# Side-chain swaps in a nanobody against blasticidin-S deaminase

Target, blasticidin-S deaminase from Aspergillus terreus: MPLSQEESTLIERATATINSIPISEDYSVASAALSSDGRIFTGVNVYHFTGGPCAELVVLGTAAAAAAGNLTCIVAIGNENRGILSPCGRCRQVLLDLHPGIKAVVKDSDGQPTAVGIRELLPSGYMNRA

Starting nanobody, numbered sequentially: EVQLVESGGGLVQPGGSLTLSCAASGSDSIIYLMAWYRQAPGKKRELVAGIYSSGITNYMDSVKGRFTISRDNAKNSVYLQMNSLRAEDTAVYYCAATTNILKLQYNSLDYWGQGTLVTVSS

All structures and binding effects described here were computed, and none was measured.

## S53H+I56D

This pair of CDR2 swaps was predicted to be strongly beneficial. Binder Ile56 had rested against target Glu12 and Arg13, whereas Asp56 formed a salt bridge with Arg13 and touched Ala16. Binder His53 hydrogen-bonded to target Glu12, as serine had, but through the backbone. Charge pairing plausibly helped, although neither swap was tested alone. The candidate became the parent, the basis for further swaps.

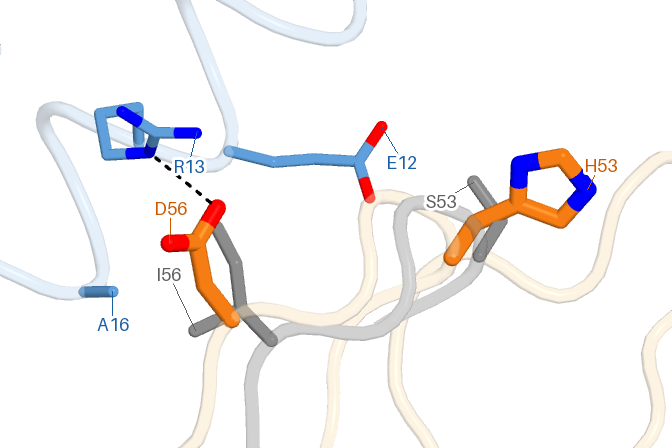
I56D and S53H beside target Glu12, Arg13 and Ala16, with old side chains gray, new ones orange and target residues blue. Each close-up shows one of several predicted models, with close polar atoms joined by dashes; the text follows the consensus of the predictions, so the two can differ.

## D28S+L102A+K103N

These swaps were predicted to be slightly beneficial and were carried forward. The smaller binder Ala102 still touched target Pro113, as leucine had, while binder positions 28 and 103 made no lasting contact before or after. The contacts did not explain the gain.

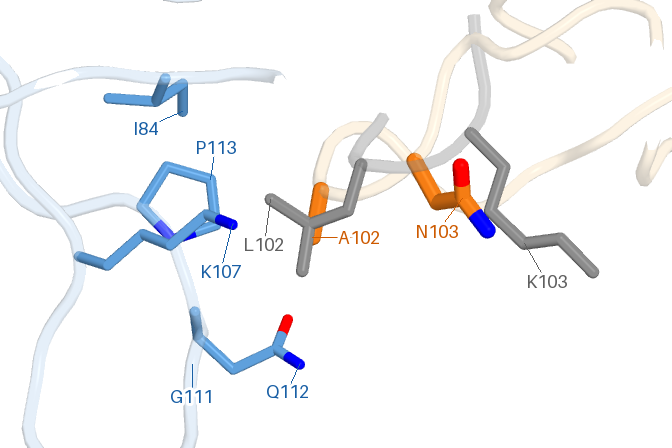
L102A and K103N near target Ile84, Lys107, Gly111, Gln112 and Pro113.

## H53Y+D56I+Q105N

The combination was predicted to be deleterious, so the parent stood. Binder Ile56 lay against target Arg13 but could not form a salt bridge, and binder Tyr52 and Asn58 lost hydrogen bonds to target Asn19 and Ala16. Binder Tyr53 kept the backbone bond to target Glu12, while binder Asn105 and Asn103 bonded to target Asn81. These bonds apparently did not offset the losses in CDR2.

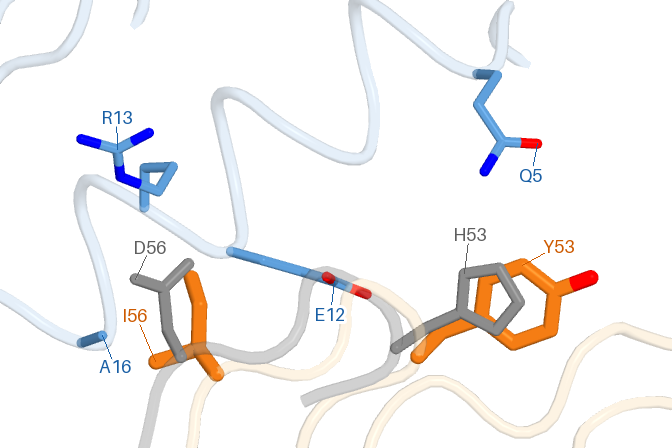
D56I and H53Y with target Gln5, Glu12, Arg13 and Ala16.

## S29L+I30T

This CDR1 candidate was predicted to be strongly deleterious and was dropped. Neither binder residue had steadily touched the target, yet the nanobody could no longer be placed reliably. An altered loop shape was one possible cause, but the contacts offered no evidence.

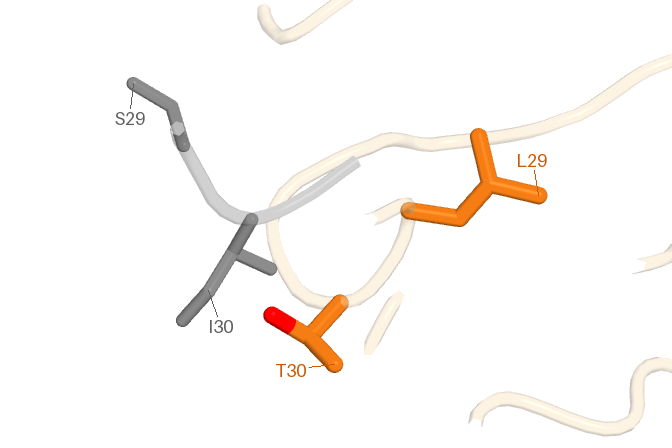
S29L and I30T, with the parent overlaid on the new pose and no target residue close enough to draw.

## Y32T+Q105S

Together these swaps were predicted to be strongly deleterious, leaving the parent unchanged. Binder Ser105 still touched target Asn81 but lacked glutamine's hydrogen bond to its backbone, perhaps for want of reach. Binder position 32 only grazed the target with either side chain. Elsewhere, binder Ile101 lost its nonpolar contact with target Pro113.

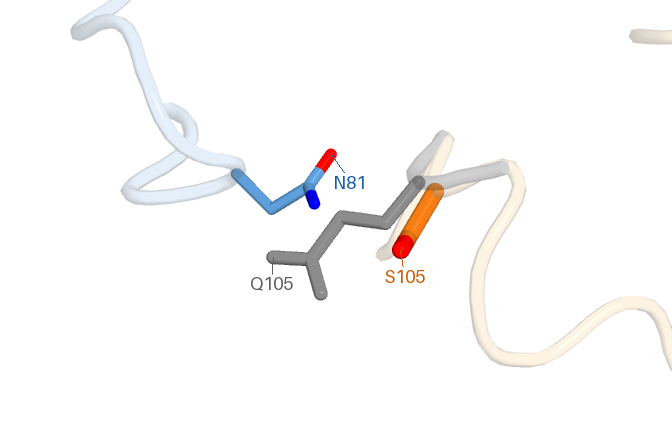
Q105S beside target Asn81.

## I30T+D110E

The pair was predicted to be neutral and was not adopted. Neither binder position engaged the target steadily before or after, and a new contact between binder Ala102 and target Gln112 brought no evident advantage. Since Thr30 was tolerated here, S29L became the likelier cause of the setback with S29L+I30T.

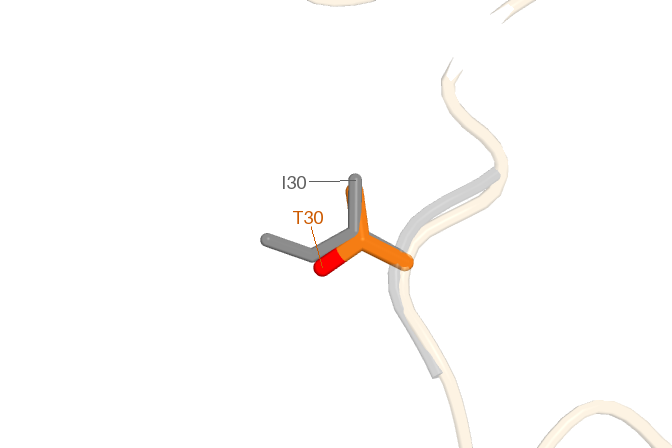
I30T, with no target residue near enough to show.

## H53R+N58E+Q105G

This candidate was predicted to be strongly deleterious and was set aside. Binder Arg53 gained a salt bridge to target Glu12 and a hydrogen bond to Thr9. However, binder Glu58, whose carboxylate cannot donate a hydrogen bond, lost the link to the target's Ala16 backbone, and binder Gly105 merely brushed target Asn19 and Asn81. An attractive new charge pair was evidently not enough to compensate.

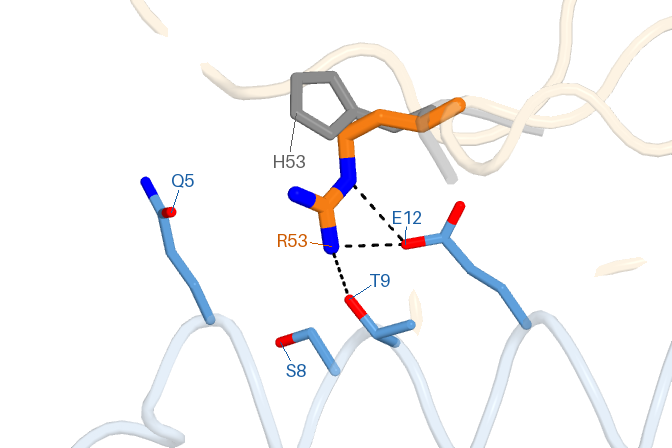
H53R among target Gln5, Ser8, Thr9 and Glu12.

## I30T+H53T+D56I

The effect was predicted to be strongly deleterious, and the parent was retained. Binder Thr53 hydrogen-bonded to target Glu12, and binder Thr30 stayed out of steady contact. Binder Ile56 gave up the salt bridge to target Arg13, while binder Asn58 lost its bond to target Ala16. Both candidates that restored isoleucine shared these losses, suggesting that aspartate better suited this charged helix face.

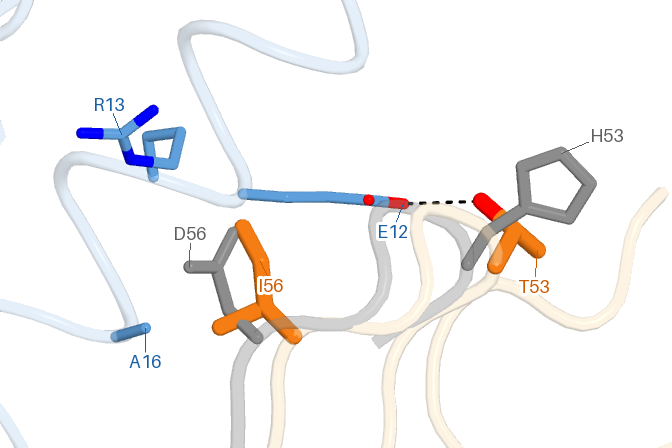
D56I and H53T facing target Glu12, Arg13 and Ala16.

## Y32L+I101M+L104K

These swaps were predicted to be strongly deleterious and were discarded. In the parent, binder Ile101 had nestled against target Leu3, Ile11 and Pro113, binder Leu104 had leaned on target Glu12, and binder Tyr32 had been peripheral. The candidate had no dependable pose. Flexible methionine and charged lysine may have disturbed the fit, but no single swap could be blamed.

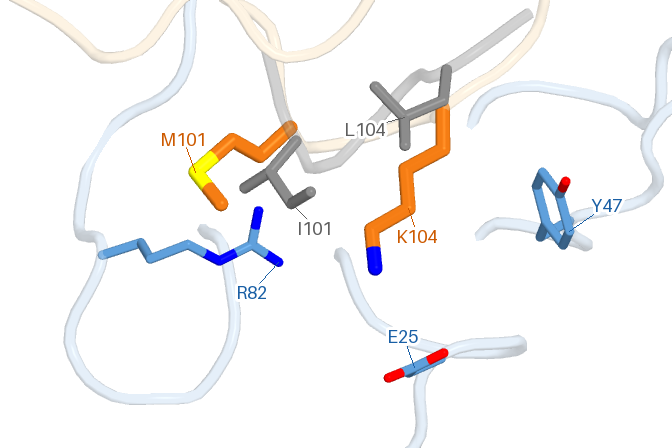
I101M and L104K with target Glu25, Tyr47 and Arg82, the parent overlaid on the new pose.

## I30T+L33F

This pair was predicted to be beneficial and gave the new parent. Neither residue held a steady target contact, but the interface shifted. Binder Gln105 left target Asn81 to lie against Gly83 and bond to the Ile84 backbone. Binder Ser54 gained a hydrogen bond to target Glu12, while binder Asp56 lost packing against target Arg13 but kept the salt bridge. Because I30T+D110E had been neutral, Phe33 was the likelier contributor, perhaps acting through loop positioning.

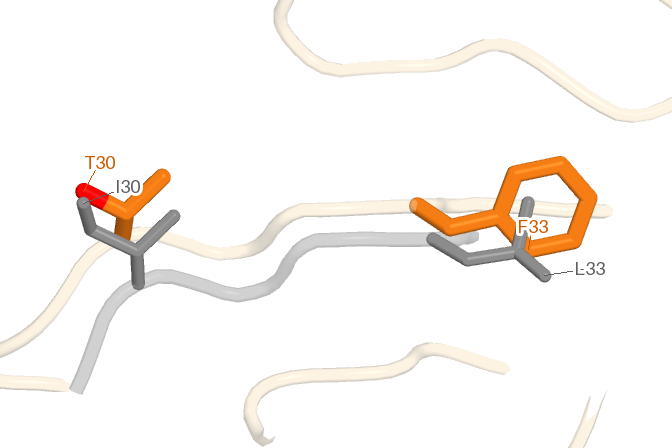
I30T and L33F, with no target residue within drawing range.

## S54R+Q105V

The candidate was predicted to be deleterious and was not kept. Binder Arg54 brought a positive charge close to target Arg13, whose salbridge partner, binder Asp56, no longer paired with it. Binder Val105 made contact with target Ile77, Gly83 and Ile84 but lacked glutamine's bonds to the Ile84 and Gly111 backbones. Repulsion and lost hydrogen bonds may both have mattered.

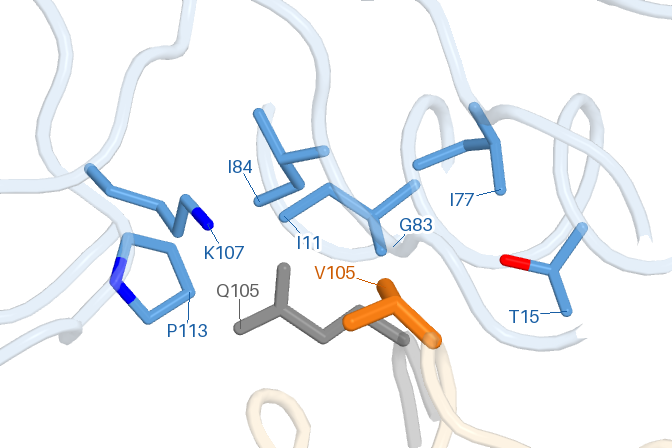
Q105V near target Ile77, Gly83, Ile84 and neighboring residues.

## H53Y+Q105N

These swaps were predicted to be strongly deleterious, so the parent remained. Binder His53 had bonded to target Glu12, and binder Gln105 to target Ile84 and Gly111, but the candidate yielded no trustworthy arrangement. The shorter asparagine may have fallen short of glutamine's partners. The same swaps had cost less alongside D56I in an earlier parent, suggesting that context mattered.

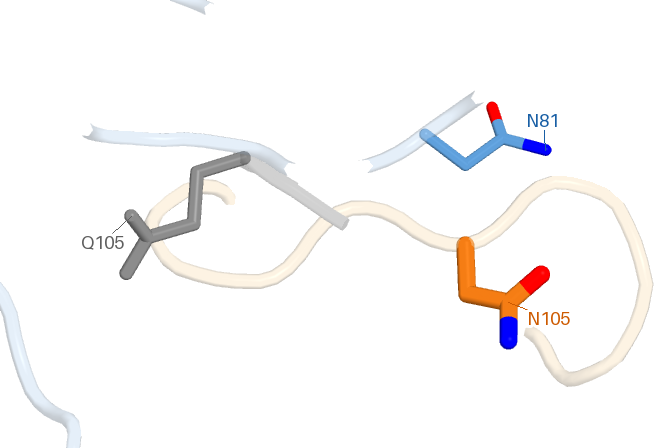
Q105N near target Asn81, with the parent superimposed on the new pose.

## N103K+Q105G

The pairing was predicted to be strongly deleterious and went no further. Binder Gly105 lost glutamine's contacts with target Gly83, Ile84 and Gly111, and binder Tyr106 let go of target Arg82, Gly83 and Lys107. Binder position 103 had no steady contact either way, so removal of the glutamine side chain was the more plausible cause.

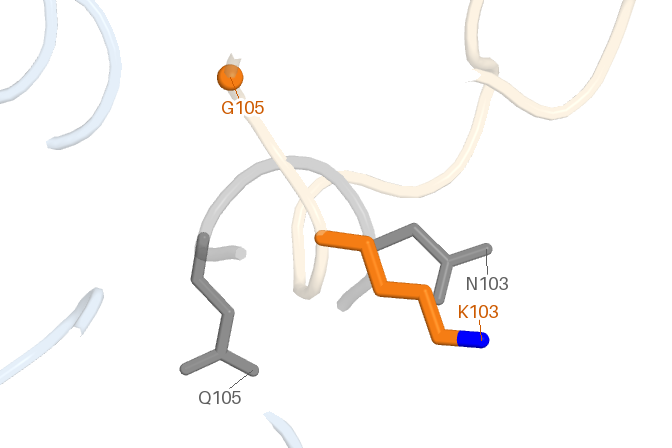
Q105G and N103K, with the parent overlaid on the new pose and no target residue near enough to draw.

## N58F+Y106H

This combination was predicted to be strongly deleterious and did not replace the parent. Binder Phe58, lacking a polar side chain, forfeited hydrogen bonds to target Ala16 and Ser20. Binder His106 only skimmed target Asn19 and Asn81, whereas tyrosine had lain against Arg82 and Gly83 and bonded to Lys107. Binder Tyr52 and His53 also lost hydrogen bonds, so disruption of either loop could have been responsible.

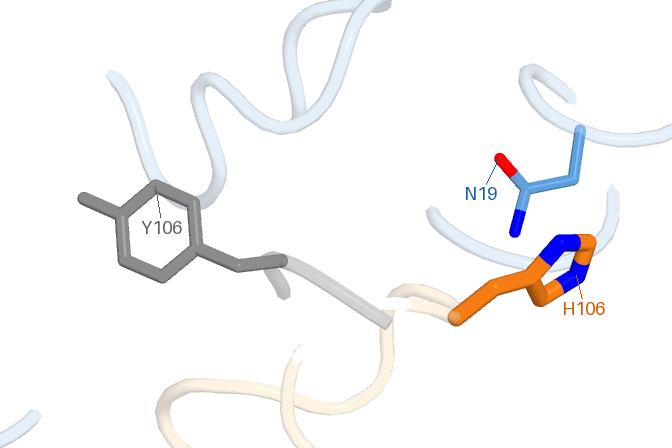
Y106H near target Asn19, with the parent superimposed on the new pose.

## What the predictions favored

The best design came from the I30T+L33F candidate: EVQLVESGGGLVQPGGSLTLSCAASGSSSTIYFMAWYRQAPGKKRELVAGIYHSGDTNYMDSVKGRFTISRDNAKNSVYLQMNSLRAEDTAVYYCAATTNIANLQYNSLDYWGQGTLVTVSS

Relative to the start it carried D28S+I30T+L33F+S53H+I56D+L102A+K103N, a set predicted to be strongly beneficial, and its interface was modelled with confidence.

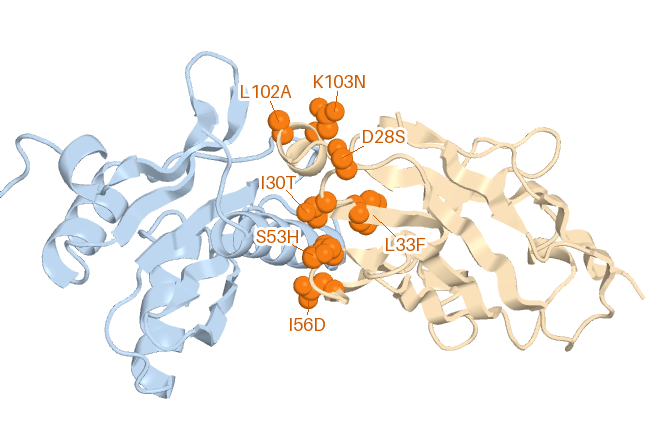
The whole final complex, with the target pale blue, the binder pale orange and side chains that differ from the start as orange spheres.

Along the target helix from Glu12 to Ser20, the predictions favored a largely polar CDR2. An acid at binder position 56 paired with target Arg13, and binder His53 and the small Ser54 bonded to target Glu12. The binder's aromatic Tyr52 covered the helix and bonded to target Asn19, while the amide of binder Asn58 reached target Ala16 and Ser20.

In CDR3, they favored hydrophobic Ile101 against target Leu3, Ile11 and Pro113, and the long amide of binder Gln105 at the target's Ile84 and Gly111 backbones. Binder Tyr106 supplied a ring against target Arg82 and a hydrogen bond to target Lys107. Binder Leu104 and Asn107 completed the surface, with Phe33 possibly giving indirect support.

The predictions disfavored candidates that removed the binder's Asp56, placed a positive charge beside target Arg13, shortened binder Gln105, or replaced binder Ser29, Asn58, Ile101, Leu104 or Tyr106. Because every swap arrived with others, these preferences remained inferences about individual positions.